Shaping a nanobody interface against a HIT domain-containing protein

A protein surface that mixes exposed carboxylates with nonpolar side chains poses a chemical problem: a binder must cover the greasy parts without stripping water from charges that it cannot pair. The site considered here, on a HIT domain-containing protein from Pseudomonadota, is such a surface, and the binder is a nanobody of 117 residues. All structures and binding outcomes described here are computational estimates, and none has been measured.

The target sequence is: MSPSAWSLHPTLEKDTISIGDLPLSRVLVIKDANYPWLLLVPRRPDAVEIIDLNEIEQAQLTTEINRVARALKEITKPDKLNIAALGNVVPQLHVHIIARRTTDAAWPRPVWGAVPPLAHDPQEVEAFIAALRRKIWLS

The starting nanobody is: QLQLVESGGGLVQAGGSMRLSCAASGFTNIRAMGWHRQAPGKQRELVAKIGVLITLYDDSVKGRFTISRDNTKNTVYLQMNSLKVEDTAVYYCAAKVAEDKELYEYWGQGTQVTVSS

In silico complex, binder last:
């Protein structure tokens, strides 16, 4: 049990659907139907940068990124993954894992600011989350 | 004009194969395309859908049906193998289209698939 509480930044909570916790990170889906777009948020209080994590935590984060990225790649079969930690608006440490296609709304540019967010189809996003859960936690 | 046009339906013997096509014209920003079917006396049910996030299949068709999409032509295909009498239905093409940050669903008029024993 941790004596200090960790909580997800309110902006991230508003903009995402939580799908589960790995040993270090919470896994989330971004509310933007333009892209298959996941976040990993290490549940470490006060973490802003990757270098705020100790070596064991950094190794664990890499393991979790790989596990989630493989699941995303298998489900979406993208042309490329983008993996980035950009925190100018939300300083809480979070890692983006985004499946990119040459036909997506932003290609070849980064997704940030390219087009307005689009609401998910509830049936599609629910099935997507179920498939991710199976690959990340049950396989 | 906005149209979804199904083709490829007809009569086939059980165990046979059939390929359906659906061409979308006049749409901008299609996010998903797929197939639903309605058998006599039953409700319309999802068969397969290919979207941005995931491809979905009804459990009854998994391993037998394959959905694919030609993005250059805004056309979706349904390859139906190992057909059974219970696959007999009207098959409807559906498209989810993004407009003004919302998703709208459009339907074709349907094509009859009849599987004879």
């Amino acid at each position: 049990m941790s004596p200090s509480a960790w909580s997800l930044h309110p902006t991230l909570e508003k903009d995402t659907i939580s799908i589960g916790d790995l040993p270090l990170s919470r896994v989330l889906v971004i509310k933007d139907a333009n892209y298959p777009w996941l976040l990993l948020v290490p549940r470490r209080p006060d973490a802003v940068e990757i270098i705020d994590l100790n070596e064991i935590e950094q190794a664990q984060l890499t393991t979790e990124i790989n596990r989630v990225a493989r699941a995303l790649k298998e489900i979406t079969k993208p042309d490329k993954l983008n993996i980035a930690a950009l925190g100018n608006v939300v300083p809480q440490l979070h890692v983006h894992i985004i499946a990119r296609r040459t036909t997506d709304a932003a290609w070849p540019r980064p997704v940030w600011g390219a087009v307005p967010p689009l609401a998910h189809d509830p049936q599609e996003v629910e099935a997507f989350i179920a498939a991710l859960r199976r690959k990340i936690w049950l396989s | 004009q906005l149209q979804l046009v199904e083709s490829g339906g007809g009569l086939v013997q059980a165990g046979g194969s059939m390929r359906l096509s659906c061409a979308a014209s006049g749409f901008t920003n299609i996010r998903a395309m797929g197939w639903h079917r309605q058998a006599p006396g039953k409700q319309r049910e999802l068969v397969a859908k290919i979207g941005v996030l995931i491809t979905l299949y009804d459990d009854s068709v998994k391993g037998r049906f394959t959905i694919s999409r030609d993005n250059t032509k805004n056309t979706v295909y349904l390859q139906m193998n190992s057909l059974k009498v219970e696959d007999t239905a009207v098959y409807y093409c559906a498209a989810k289209v993004a407009e003004d940050k919302e998703l709208y669903e459009y339907w074709g008029q349907g094509t009859q698939v009849t599987v004879s024993s």

Numbering runs sequentially along each chain and follows no antibody convention. On the target, helices supply I75, Q123, E124, V125, A127 and F128, while loops supply A33 to P36, R101, A105 and L118 to D121. The nanobody lays CDR2 against the helical residues and P36, with CDR1 and CDR3 meeting the loops. Each round makes substitutions in the incumbent, the best design so far, and is judged against it.

Round 1 makes K96H in CDR3, replacing a lysine that forms a salt bridge with target D121. Predicted binding is essentially unchanged, and the starting design stays. The histidine has no lasting contact with the target, which suggests that this salt bridge contributes little net energy, as is common for ion pairs near water.

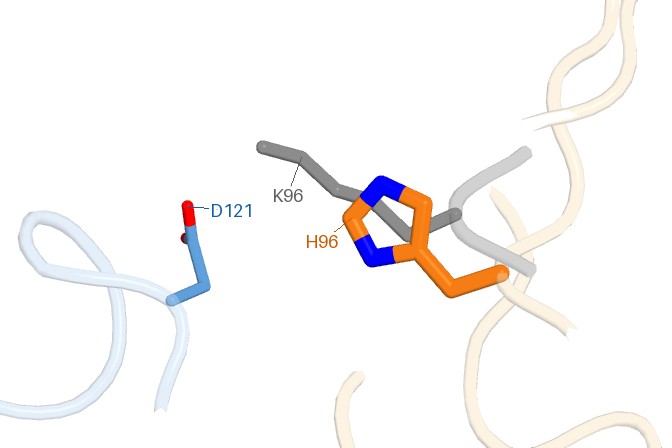
K96H is shown beside target D121, with the old side chain in gray, the new one in orange and the target in blue. These views use one predicted model apiece and draw its polar contacts as dashes; a bond that most other predictions lack is treated as absent in the text.

Round 2 combines R31L/K101G/L103I. In CDR1, R31 hydrogen bonds to the backbone of target A33 and lies against target L118; in CDR3, K101 rests on target P116 and L103 on target L118. Predicted binding is stronger, and all three substitutions enter the incumbent. L31 and I103 both meet target L118, while G101 only grazes that loop. Binder L56 also gains contact with target E124, and binder I54 loses target I75. Surrounding a leucine with nonpolar groups while shedding nearby charges may be favorable, but no single substitution can take the credit.

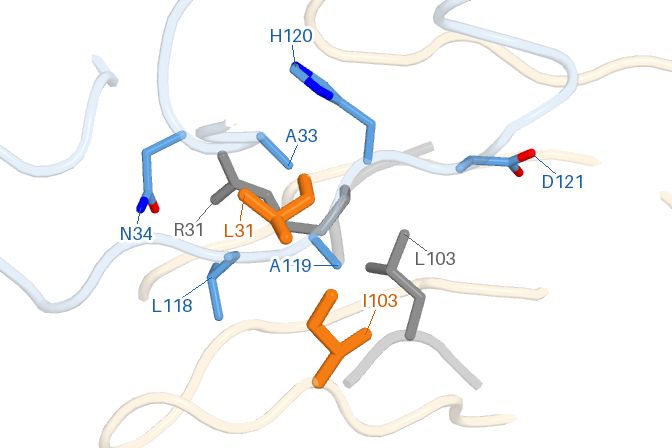
R31L and L103I are shown with target A33, N34 and L118 to D121.

Round 3 introduces G51Y/L53R/K96N. G51 lies at the edge of contact with target E124, and K96 pairs with target D121. L53 sits among target P36, H120, E124, V125 and F128, with its backbone hydrogen bonded to E124. Computed binding goes down sharply. The new residues do find partners: Y51 hydrogen bonds to target D121, and R53 bonds to target H120 and pairs with E124, although N96 holds nothing. However, binder K49 loses its salt bridge to target D121, and binder V52 loses target Y35 and its backbone bond to target R101. The added polar contacts probably cannot repay this disruption and the cost of placing a charge in a largely nonpolar pocket.

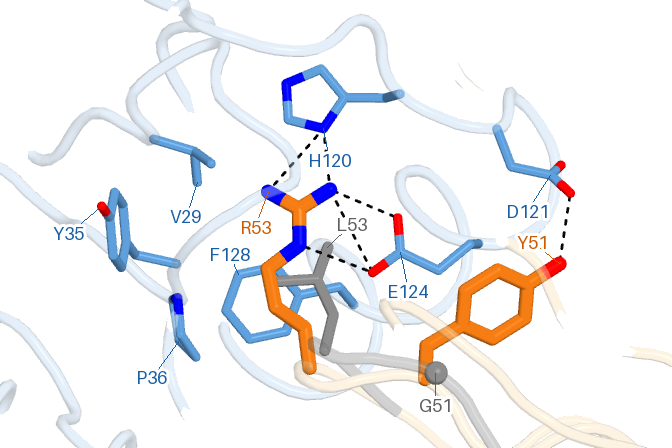
L53R and G51Y are shown with target Y35, P36, H120, D121, E124 and F128.

Round 4 tests K96R, again replacing the lysine paired with target D121. Predicted binding is improved, and the arginine is carried forward. It only brushes target A119 and D121, but binder I54 gains a backbone hydrogen bond to target E124 and packing against F128. The benefit may therefore be indirect, arising from a better seating of CDR2, since the arginine's own contacts do not explain it.

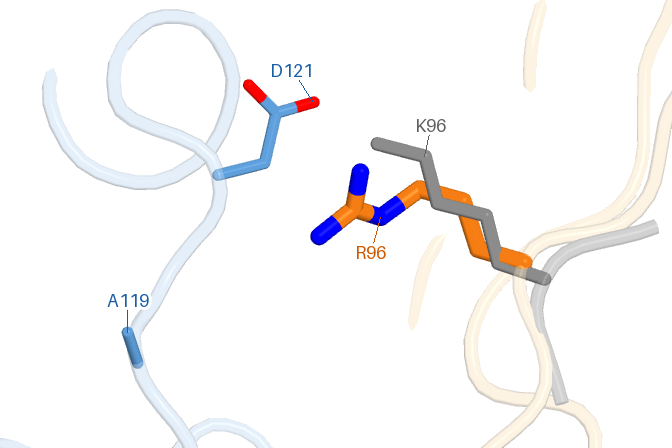
K96R is shown with target A119 and D121.

In round 5, L56Y replaces a CDR2 leucine that lies along target Q123 and E124. The substitution is expected to hurt badly. The tyrosine finds no stable contact, the backbones of binder V52 and I54 lose their hydrogen bonds to target E124, and binder I103 leaves target L118. The larger, rigid ring apparently fits poorly against the helix, with effects that reach across the interface.

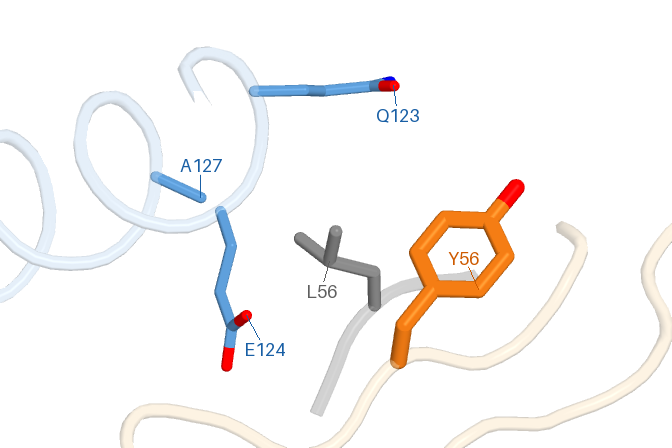
L56Y is shown with target Q123, E124 and A127.

Round 6 makes G51K/V52Y/G101L. V52 nestles against target Y35 and P36, and its backbone bonds to target R101 and E124. G51 skims target E124, as G101 does target P116 and L118. Predicted binding is far weaker. The variant has no reliable modelled placement, so its contacts cannot be read. Crowding from enlarging adjacent CDR2 residues is a plausible cause, though the CDR3 change may contribute.

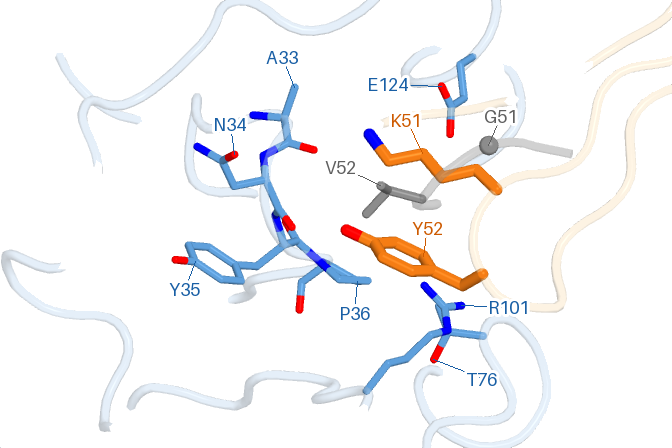
V52Y and G51K, laid onto the earlier design's pose, are shown with target A33 to P36, T76, R101 and E124.

Round 7 pairs N29S/A98Y, at positions that make only glancing contact: N29 in CDR1 with target N34 and A105, and A98 in CDR3 with target L118. Computed binding falls steeply. S29 has no persistent partner, while Y98 settles against target L118. These modest changes do not account for so large a loss, but they show that an added contact need not improve the prediction.

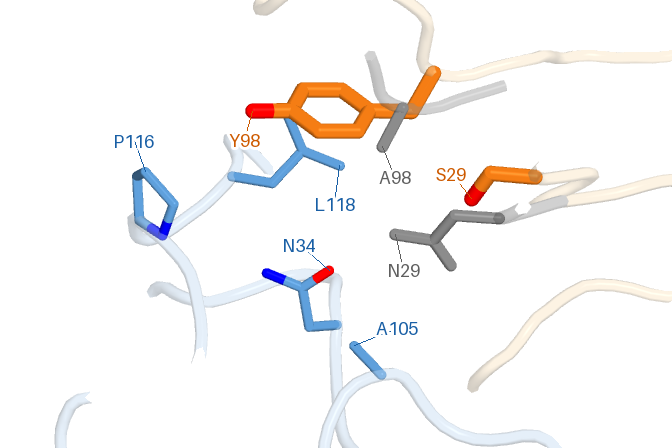
A98Y and N29S are shown with target N34, A105, P116 and L118.

Round 8 applies I54N/L56N/R96F. In the incumbent, I54 covers target I75, A127 and F128 and bonds through its backbone to E124. L56 lies on target Q123 and E124, and R96 lightly meets target A119 and D121. Predicted binding is greatly reduced, and no trustworthy arrangement of the complex emerges. Exchanging aliphatic side chains for small amides probably removes much of the drive to bury CDR2, although the effect of losing the arginine cannot be separated.

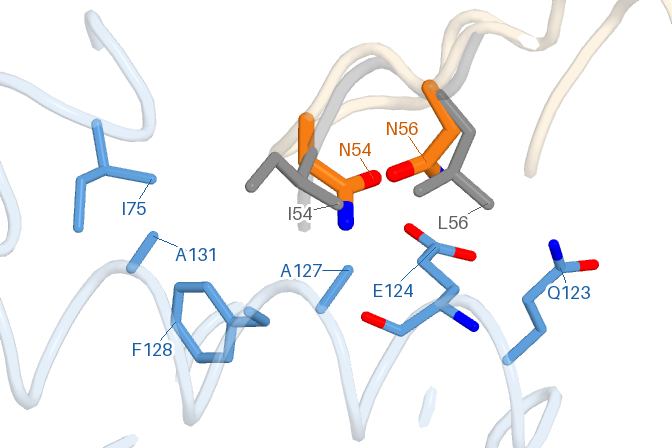
I54N and L56N, superposed on the earlier design's pose, are shown with target I75, Q123, E124, A127 and F128.

Round 9 makes N29Q/I54D/G101D, altering the same isoleucine on target I75, A127 and F128, along with the light contacts of N29 near target N34 and G101 near target P116 and L118. The combination is expected to hurt severely. The nanobody cannot be placed with confidence. An aspartate at binder position 54 would face nonpolar surface close to target E124, so desolvation and charge repulsion are both likely penalties.

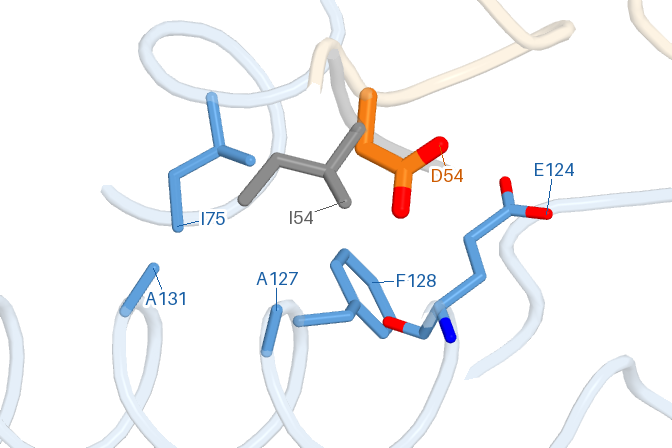
I54D, laid onto the earlier design's pose, is shown with target I75, E124, A127, F128 and A131.

In round 10, G51N/G101W replaces the glycine beside target E124 and the glycine beside target P116 and L118. Predicted binding is much weaker, and the bound geometry is too uncertain to interpret. Glycine fits tight spaces and permits unusual backbone angles, and either loop may depend on those properties.

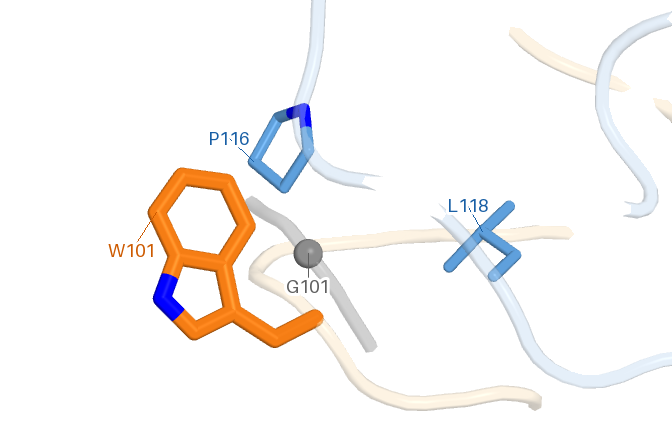
G101W is shown with target P116 and L118.

Round 11 introduces N29R/E105Y. N29 just reaches target N34 and A105, whereas binder E105, in CDR3, has no regular contact with the target. Computed binding goes up, and this variant becomes the incumbent. R29 hydrogen bonds to target N34 and lies against target A105. Binder R96 gains a hydrogen bond to the backbone of target A119, while binder I54 gives up its backbone bond to target E124. The reach of the new arginine offers the most direct explanation, but Y105, which stays clear of the target, could help indirectly by removing a negative charge or influencing the loop.

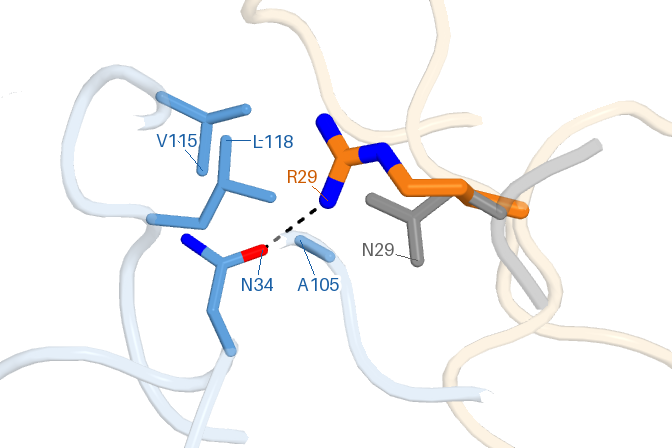
N29R is shown with target N34, A105, V115 and L118.

Round 12 combines A32G/L56I/E99L. Of the original residues, only L56 consistently touches the target, at Q123 and E124. Predicted binding is about the same, so the incumbent stands. I56 keeps those partners and adds target A127, binder L31 regains packing on target L118, and G32 and L99 remain disengaged. Position 56 seems to accept an aliphatic residue of similar size far more readily than tyrosine, although offsetting effects among the substitutions are possible.

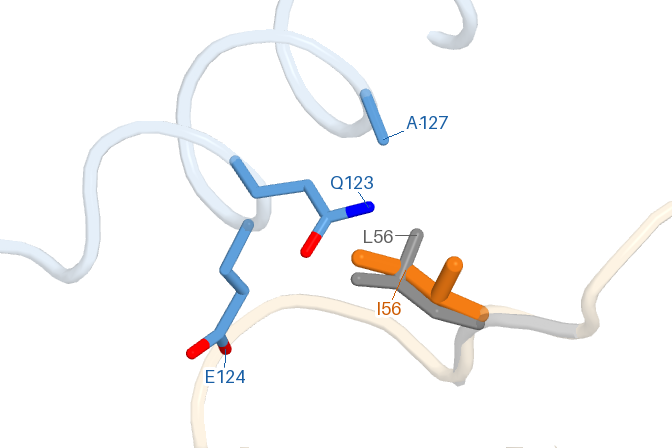
L56I is shown with target Q123, E124 and A127.

Round 13 makes R29Y/V52Q/R96N. R29 engages target N34 and A105, V52 rests on target Y35 and P36, and R96 bonds to the backbone of target A119 while lying against D121. Predicted binding is sharply reduced. Y29 reproduces the contacts of the arginine it replaces. Q52 keeps the backbone bonds to target R101 and E124 and adds a hydrogen bond to the backbone of target N34, but the valine's packing is gone, and N96 loses hold of the target. The losses at binder positions 52 and 96 are the likelier causes, and contacts gained by binder L31 and I54 do not make up for them.

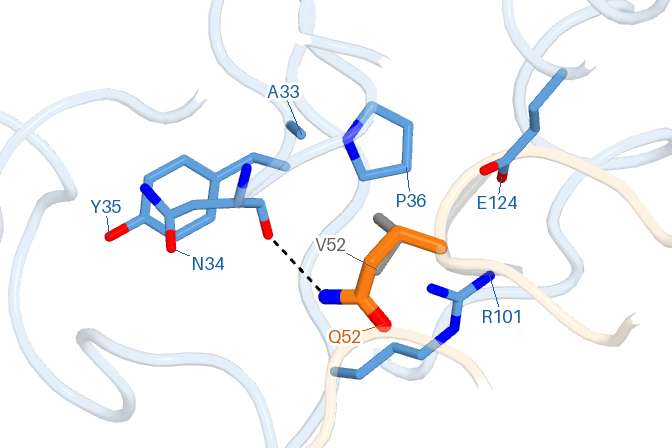
V52Q is shown with target A33 to P36, R101 and E124.

Round 14 tests T28V, at a CDR1 threonine with no sustained target contact. Computed binding stays level, and the substitution is not kept. The valine is equally uninvolved, as might be expected for a residue of similar shape outside the contact surface.

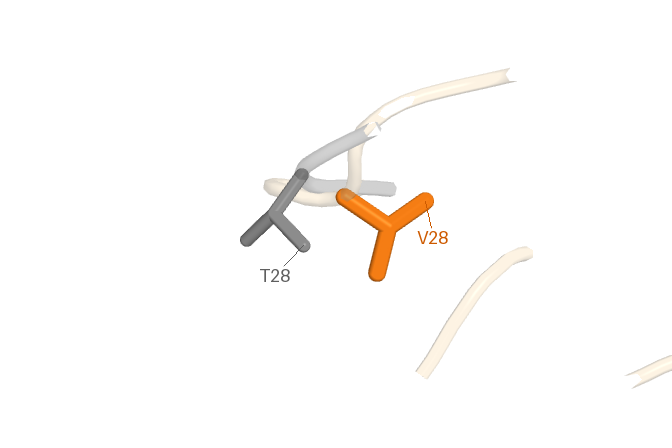
T28V is shown alone, with no target residue near enough to draw.

In round 15, G51A/R96Y changes the glycine next to target E124 and the arginine that meets target A119 and D121. This pair is expected to hurt considerably. A51 presses on target E124 and Y96 has no stable partner; binder I54 loses target F128, although binder L31 gains target L118. Even a methyl group may displace CDR2, but the missing arginine hydrogen bond is an equally reasonable explanation.

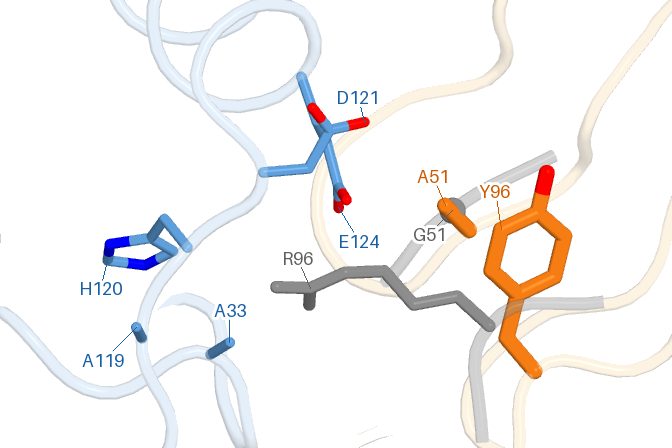
R96Y and G51A are shown with target A33, A119, H120, D121 and E124.

Round 16 applies V52F/G101V to the valine on target Y35 and P36 and the glycine that skirts target L118. Computed binding goes down by a wide margin. F52 contacts target P36 and R101 but lacks the backbone bonds to R101 and E124. Binder L53 also loses its backbone bond to target E124, and binder I54 leaves target I75. In return, V101 meets target P116, binder L31 meets target L118, and binder K49 pairs with target E124. The pattern suggests that the bulky ring levers the CDR2 backbone away from its partners.

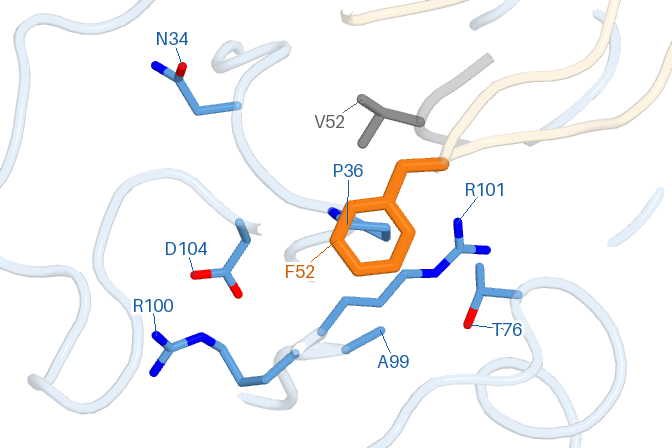
V52F is shown with target N34, P36, T76, A99, R100, R101 and D104.

Round 17 makes I54N alone, replacing the isoleucine that covers target I75, A127 and F128. Predicted binding is far weaker. N54 hydrogen bonds to the backbone of target E124, but the nonpolar packing disappears, as do the backbone bonds from binder V52 and L53 to that glutamate. Binder K49 gains a salt bridge to target E124, and binder L31 gains target L118. Because this substitution stands alone, it gives good grounds to infer that hydrophobic contact at position 54 helps hold the neighboring backbone in place.

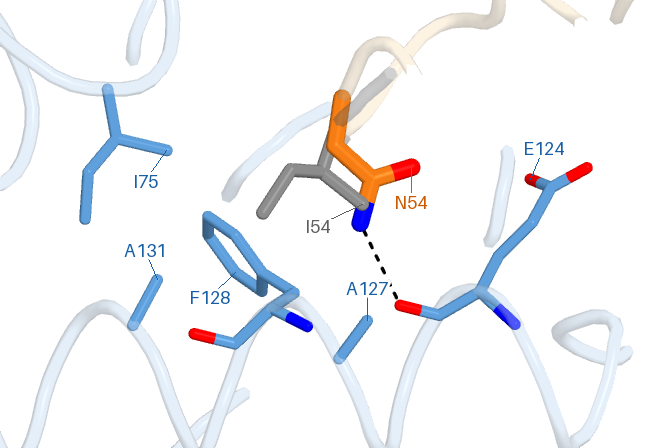
I54N is shown with target I75, E124, A127, F128 and A131.

The best design is therefore the incumbent from round 11, which carries N29R/R31L/K96R/K101G/L103I/E105Y. Its predicted binding is far stronger than that of the starting nanobody, and its interface is modelled with confidence.

Its sequence is: QLQLVESGGGLVQAGGSMRLSCAASGFTRILAMGWHRQAPGKQRELVAKIGVLITLYDDSVKGRFTISRDNTKNTVYLQMNSLKVEDTAVYYCAARVAEDGEIYYYWGQGTQVTVSS

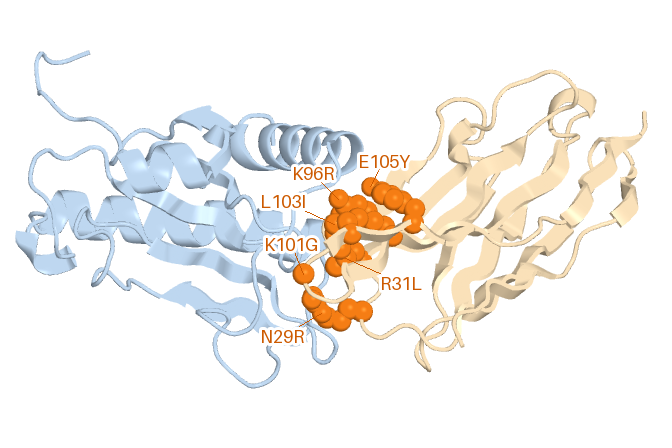
The whole final complex is shown with the target in pale blue, the binder in pale orange and the side chains that differ from the start as orange spheres.

The predictions favor a binder whose CDR2 presents aliphatic side chains while its backbone hydrogen bonds to target R101 and E124. Binder V52 fits target Y35 and P36, L53 occupies the pocket lined by target P36, H120, V125 and F128, and I54 covers target I75, A127 and F128. Leucine or isoleucine suits binder position 56, against the target helix. Around this core, the favored design uses long basic side chains, with R29 at target N34, K49 at target D121 and R96 at the backbone of target A119, and it places nonpolar I103 on target L118.

The clearest things to avoid are a small polar residue at binder position 54 and a tyrosine at 56. Combined substitutions also argue, less directly, against aromatic or polar residues at 52, a charge at 53, and replacement of G51, G101 or R96. Throughout, the predictions favor preserving the packing and backbone hydrogen bonds of CDR2 over adding new contacts at their expense.